# Shaping a minibinder against an excisionase family protein

The target was an excisionase family DNA binding protein from Comamonas.

Target sequence: MTTPTVNIVGASEILMVHPQTVRDLINAGKLPAAKVGSAYVLLTKHVLDYAEKAIMAQTADRIRTPRKPRSPKRIGKVGAPQVGVAH

Starting binder sequence: SEEDREEFKEFVRDMGLLFNLIKYGVVTSKERVKELLRAIVKAFPEFDSYVLGQLKAFKRILEKMGEDKKEAVEAIDEIMEEVEERLKRRAQ

Co-folded model of the target and the binder:
Amino acid sequence: MTTPTVNIVGASEILMVHPQTVRDLINAGKLPAAKVGSAYVLLTKHVLDYAEKAIMAQTADRIRTPRKPRSPKRIGKVGAPQVGVAH
Amino acid sequence: SEEDREEFKEFVRDMGLLFNLIKYGVVTSKERVKELLRAIVKAFPEFDSYVLGQLKAFKRILEKMGEDKKEAVEAIDEIMEEVEERLKRRAQ
């Protein structure tokens, strides 16, 4: 059963990131949270919404820009177009 | 290599994230699960052998959670079949 709120650690487990990344996301305004005393409290729904957006973006990037095979097997090939890959 | 270790960490994170979305009921339909799972698995074909074990473990957990996970389990089964066929062709 899903709890209605999570703390920093719980959010980090859902998002599969380090707890400091969760703090960074909160500070950047990317992940809603409230501070109650000295602790952050997040709505589980907001953490899941963020996670869904993240995987949707990663999936779209993979479809648009498939990973290249491990390495080219051709030595000495000249004039091959340069693949402009950025991350 | 260092690149292989970083790619494996990325693969594991993406699989775990998708599993959490299925577990918490955000991604539910068979077609959606297949789409997302296939995109991850196809991006890292070098991890096909590892992926089968991971999908078997996910399937067992989801089966115990209830009937609302039935479509996700079916999607996982179909992707496992795709991976198994790919591995068989490589072994020949």

All structures and outcomes described here came from model predictions, and none was measured in an experiment.

## The binder's first helix

The first candidate carried E7K and L17F, both in the first helix, and was expected to reduce affinity sharply. In the starting design, E7 formed a salt bridge with target R67, while L17 rested against target L15 and A51. The altered binder could not be placed reliably on the target. A lysine facing an arginine may have been repelled, or phenylalanine may have been too bulky, but the two effects could not be separated. The starting sequence remained the working design.

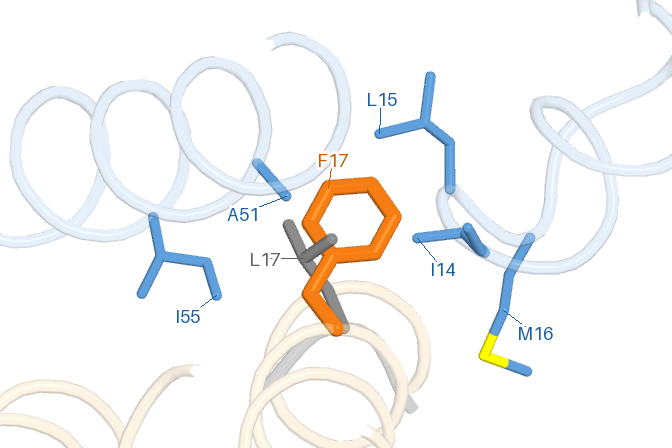
L17F beside target L15, M16, A51 and I55, with the old side chain in gray, the new one in orange and target residues in blue. Dashes in these pictures mark polar contacts in a single prediction; only those that persist from model to model count as bonds in the text.

Pairing D14S with Y24L was also expected to reduce affinity greatly. Binder D14 had formed a salt bridge with target R62, and Y24 had lain against target T2, I14 and L48. The changes removed a charge and an aromatic ring together, and no dependable binding arrangement emerged to show which loss mattered. Both were discarded.

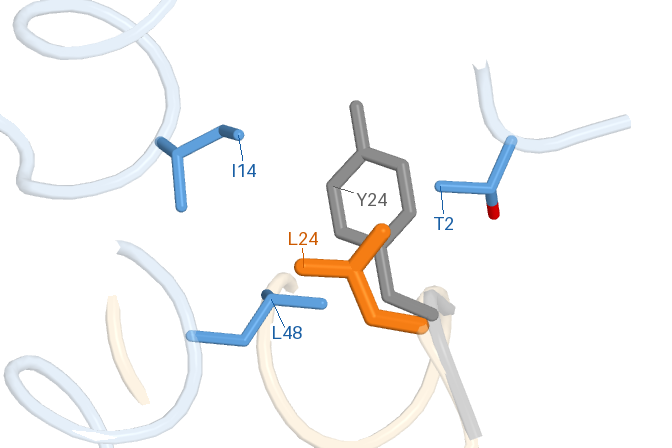
Y24L near target T2, I14 and L48, with the variant laid onto the earlier design's pose.

D14H, made alone, was expected to enhance affinity. Where aspartate had paired with target R62, histidine lay against target Q58 and hydrogen bonded to it, as a flat, polar ring can do with an amide. The binder shifted, so that target R62 also lost binder E10 and paired with E7 instead, while binder F8 reached target I75. The benefit may have come from the histidine's own contacts or from this wider rearrangement. D14H entered the working design.

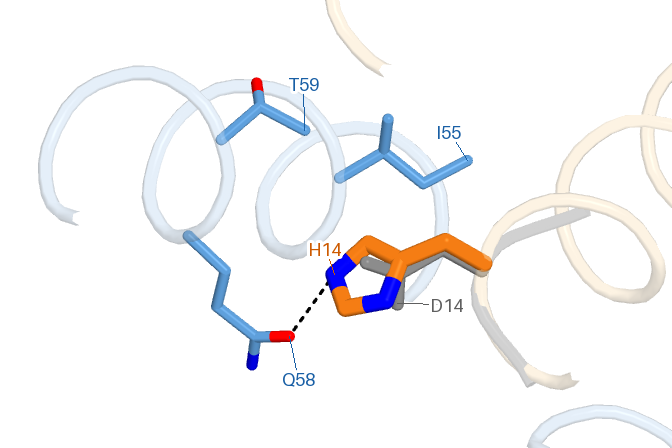
D14H among target I55, Q58 and T59, with the old binder laid onto the new pose.

The next candidate, H14L with Y24F, was expected to reduce affinity. Leucine at position 14 could offer no side-chain hydrogen bond and left target Q58 for I55. Phenylalanine at 24 kept the tyrosine's contacts with target T2 and L48. The binder also moved, losing touch with target K73 and I75. Giving up Q58 seemed the likelier cause, although neither change was tested alone, and neither was kept.

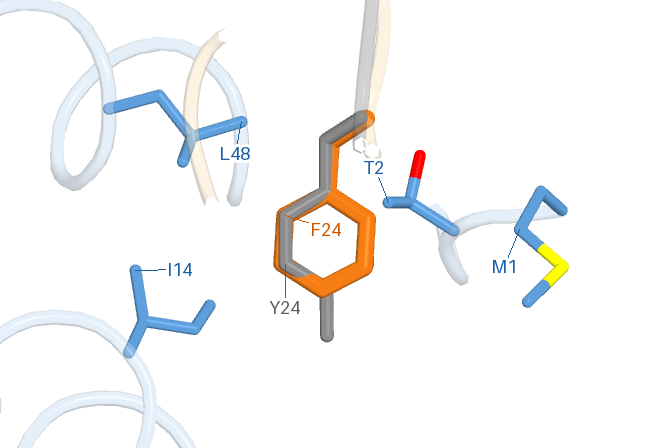
Y24F beside target M1, T2, I14 and L48.

Together, E7D and Y24L were expected to enhance affinity. The shorter acid at position 7 retained salt bridges with target R62 and R67, whereas L24 only grazed target T2 and L48, against which the tyrosine had rested. The new contacts appeared in the binder's second helix, where R32 and L36 met target E52 and A39 met target M56. Smaller side chains may have let that helix settle closer, but neither change could claim the credit. Both were carried forward, so Y24L, earlier part of an unfavorable pair, was at least tolerated in this setting.

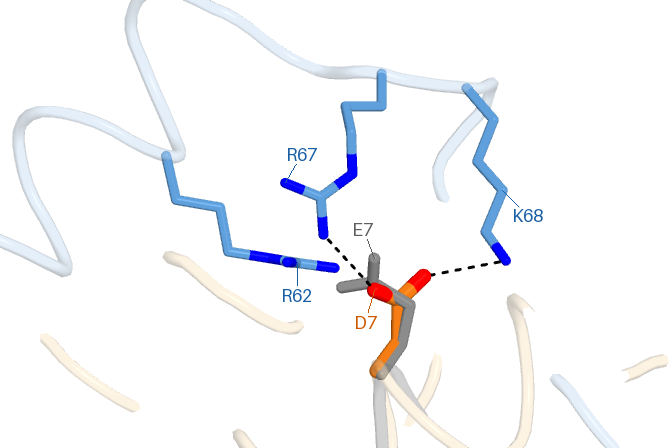
E7D with target R62, R67 and K68.

Trimming a side chain with L17V was expected to enhance affinity as well. The leucine had touched target L15, A51 and I55; valine kept L15 and I55 and exchanged A51 for M16. Elsewhere, binder E35 gained contact with target M56, although H14 lost its hydrogen bond to target Q58. A compact hydrophobic residue apparently suited this nonpolar patch, a reading consistent with the earlier result for the pair containing L17F. Valine joined the working design.

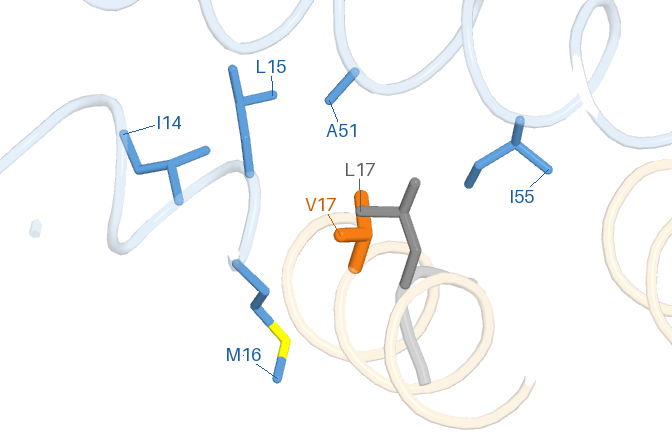
L17V among target I14, L15, M16, A51 and I55.

## The two helices and their charged flanks

In the second helix, L36F and I40L were jointly expected to reduce affinity by a large margin. Binder L36 had fitted against target E52, I55 and M56, and I40 against I55. Neither replacement held on to target I55: F36 kept only E52 and M56, and L40 merely brushed T59. As the binder shifted, its L21 also parted from target L48. Both changes preserved hydrophobic character, which suggested that shape mattered here. They were dropped.

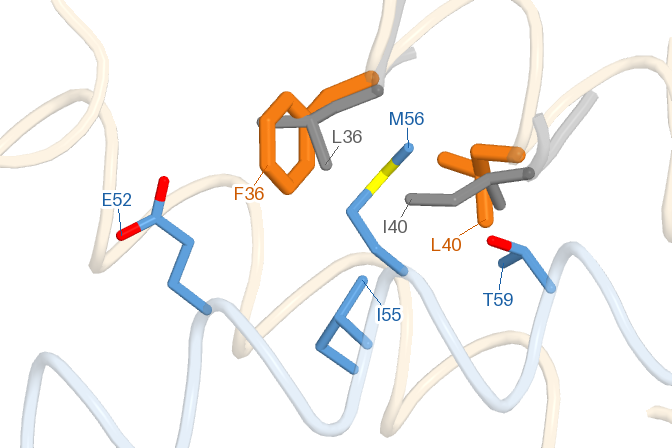
L36F and I40L with target E52, I55, M56 and T59, the old binder being laid onto the new pose.

The single change R13Q, in the first helix, was expected to reduce affinity severely. Arginine had stretched across target M16 and V17. Glutamine instead hydrogen bonded to the backbone of target L15 and I75 and leaned on R74 and I75, with the binder repositioned. These contacts toward the target's C-terminal end apparently did not make up for a long side chain covering the M16 loop. R13 stayed.

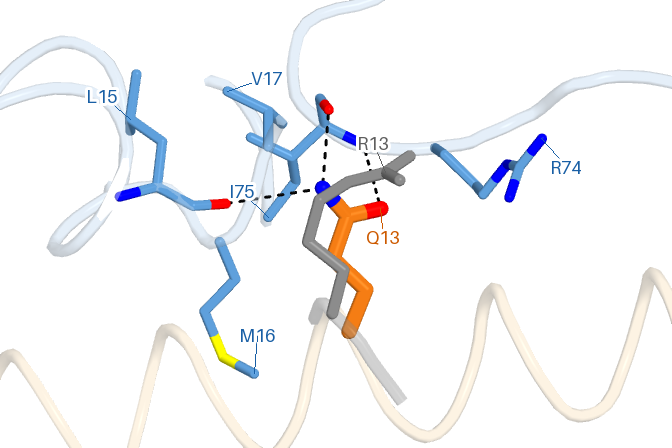
R13Q near target L15, M16, V17, R74 and I75.

A candidate combining E10D in the first helix with K42L in the second was expected to reduce affinity. Binder E10 had only skimmed target R62, and D10 found no lasting partner. At position 42, lysine and leucine alike made marginal contact with target I63. These small differences did not explain the outcome, and the working design was left as it was.

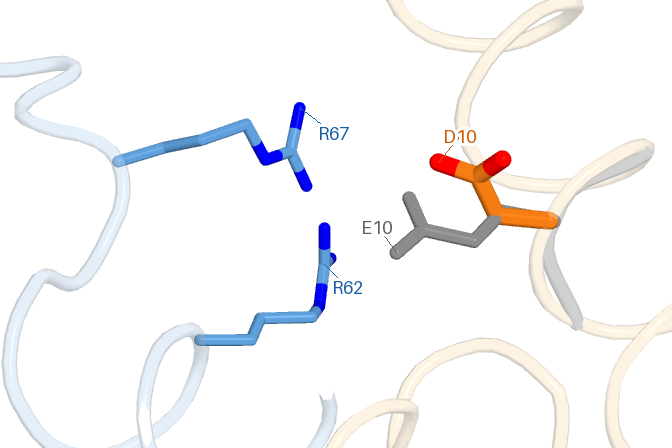
E10D with target R62 and R67.

## The binder's loops

F44Y, in the loop after the second helix, was expected to leave affinity about the same. Either ring lay against target R62, and the neighboring binder P45 gained a contact with target R70. The added hydroxyl found no hydrogen-bond partner on the target, which may be why it mattered so little. This candidate was not adopted.

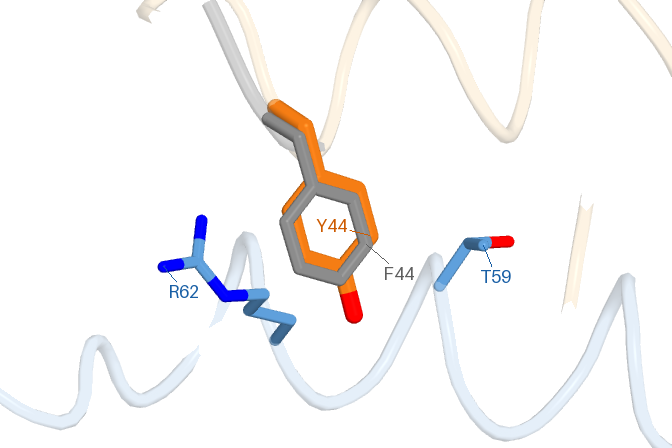
F44Y beside target T59 and R62.

Little change in affinity was expected from V27Y, in the loop between the first two helices. Valine had touched target E52, whereas tyrosine made no persistent contact. Meanwhile, binder N20 gained a hydrogen bond to the backbone of target E13, and L24 met target I14 and L48. Gains and losses may have cancelled, and V27 was retained.

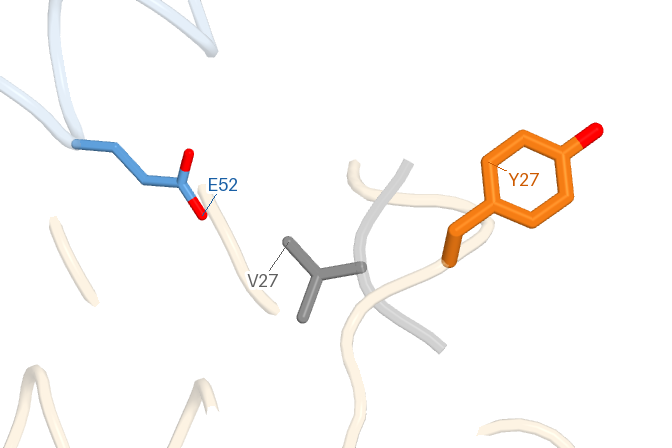
V27Y with target E52.

Changing both loops, with V26H and F44Y, was expected to enhance affinity. Binder V26 had contacted only target L48. Histidine preserved that contact and also reached target D49 and E52, hydrogen bonding to both, while Y44 stayed against target R62. The binder shifted, bringing its N20 to the backbone of target E13 and its L24 to target I14. Because F44Y alone had been neutral in the same working design, the gain probably came from H26, whose ring could lie on a leucine while offering polar nitrogens to nearby acids. Both changes were carried forward.

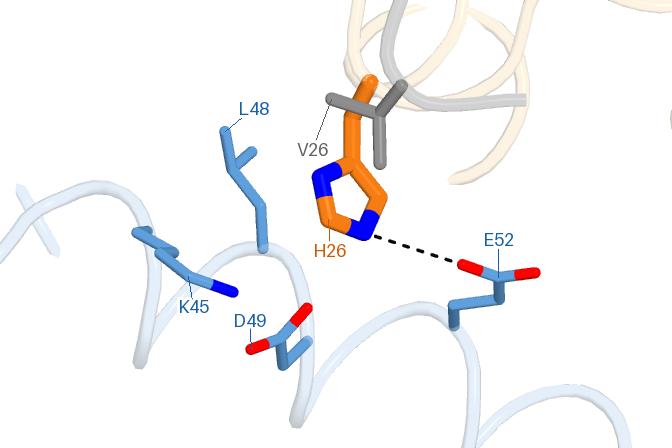
V26H among target K45, L48, D49 and E52.

## Around the target's M16 loop and adjoining helices

R13Y with E46V was expected to reduce affinity steeply. In the working design, R13 covered target M16 and V17 and hydrogen bonded to target Q58 and the L15 backbone. Tyrosine kept all of these except the bond to Q58. Valine at loop position 46 removed a salt bridge with target R62 and put nothing in its place, and the shifted binder also lost the contact between its V17 and target L15. Either lost polar link could have contributed, and the pair was rejected.

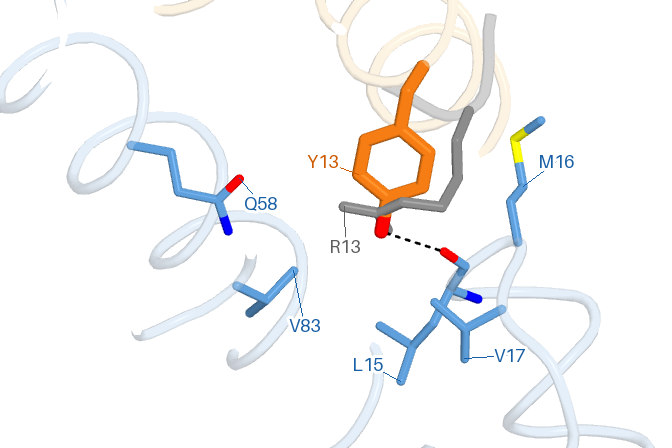
R13Y with target L15, M16, V17 and Q58.

With S1I and L21I, affinity was expected to stay roughly level. The binder's first residue had no stable contact before or after. In the first helix, I21 kept the leucine's contacts with target L48 and E52 but lost A51. After a shift, binder V17 picked up target A51 and L24 reached target L48, perhaps compensating. Neither change was taken up.

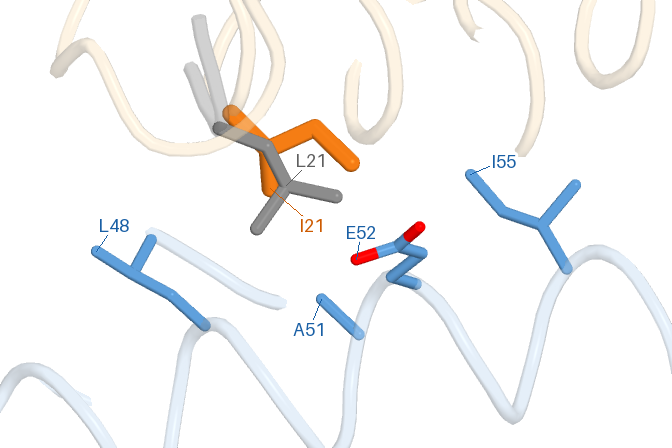
L21I among target L48, A51, E52 and I55.

The combination of R13Q and V17I was expected to reduce affinity. Glutamine gave up the arginine's hold on the target loop and Q58 in exchange for a hydrogen bond to the backbone of target M16 and a contact with P81. Binder I17 kept the valine's partners and added target A51. Since R13Q had already been unfavorable alone, it was the more plausible cause, and the effect of isoleucine remained unresolved. Both were set aside.

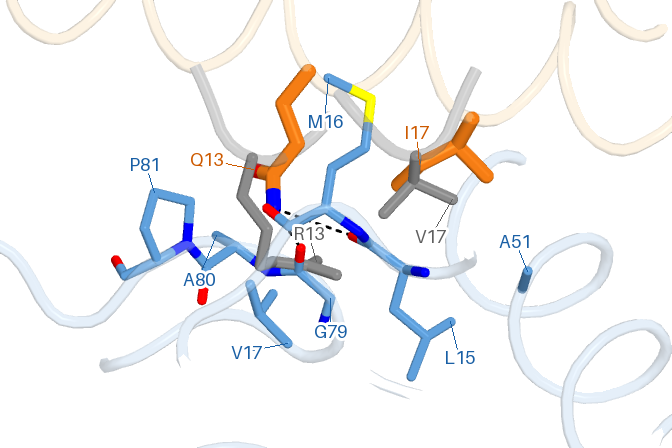
V17I and R13Q near target L15, M16, V17, A51 and P81.

Two tyrosines in the first helix, from R13Y and L18Y, were expected to reduce affinity. Y13 kept the bond to the target L15 backbone and touched M16 and I55, but lost target V17 and Q58. Binder L18 had scarcely reached target I55, whereas Y18 rested on it and hydrogen bonded to T59. Yet the binder moved, separating its V17, L21 and R32 from target L15, A51 and E52, respectively. The new contacts seemingly did not repay the lost ones, and the candidate was not kept.

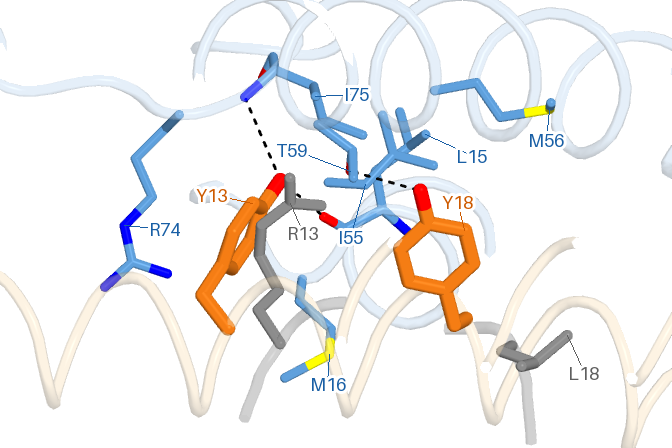
R13Y and L18Y with target L15, M16, I55, M56 and T59.

N20E and L24F, toward the end of the first helix, were together expected to reduce affinity. Binder N20 had hydrogen bonded to the backbone of target E13 and I14, while glutamate made only glancing contact with target M16. F24 kept the leucine's contact with target I14 and added L48. An amide can donate hydrogen bonds to backbone carbonyls and a carboxylate cannot, so N20E was a reasonable suspect, though the larger ring may also have helped displace the binder. Neither change was retained.

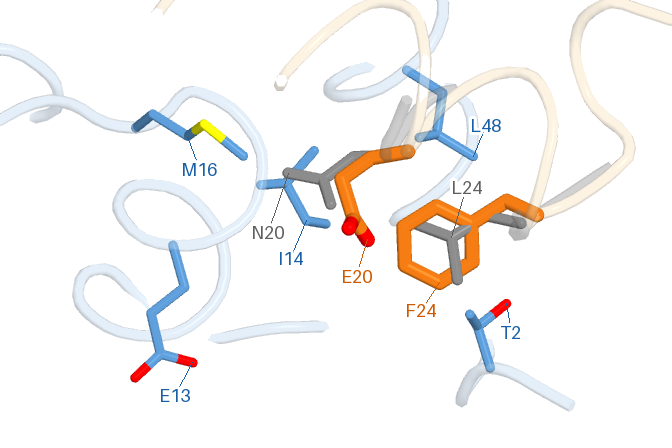
L24F and N20E beside target E13, I14, M16 and L48.

## The interface as a whole

The best design overall carried E7D, D14H, L17V, Y24L, V26H and F44Y, which together were expected to enhance affinity greatly over the start.

Final binder sequence: SEEDREDFKEFVRHMGVLFNLIKLGHVTSKERVKELLRAIVKAYPEFDSYVLGQLKAFKRILEKMGEDKKEAVEAIDEIMEEVEERLKRRAQ

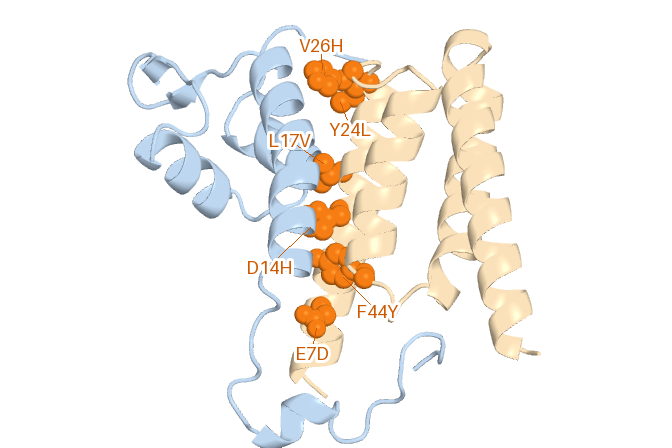
The final complex, with the target in pale blue, the binder in pale orange and side chains that differ from the start as orange spheres.

The predictions favored a closely fitted hydrophobic center over target L15, L48, A51, I55 and M56. On the binder, this meant a compact valine at 17, leucine or isoleucine at 21, and the original L36 and I40. Leucine sufficed at 24.

Around that center, they favored polar side chains with specific partners: arginine at 13 spanning the target's M16 loop and Q58, histidine at 14 against target Q58, asparagine at 20 on the target backbone, and histidine at 26 facing target D49 and E52. Target R62 was met by acids at binder positions 7 and 46 and by an aromatic ring at 44, where phenylalanine and tyrosine served about equally.

The clearest thing to avoid was replacing binder R13, since every candidate that did so was expected to reduce affinity. On the less direct evidence of paired changes, the predictions also disfavored phenylalanine at 17, reshaping 36 and 40, an acid at 20, and loss of the negative charge at 7 or 46.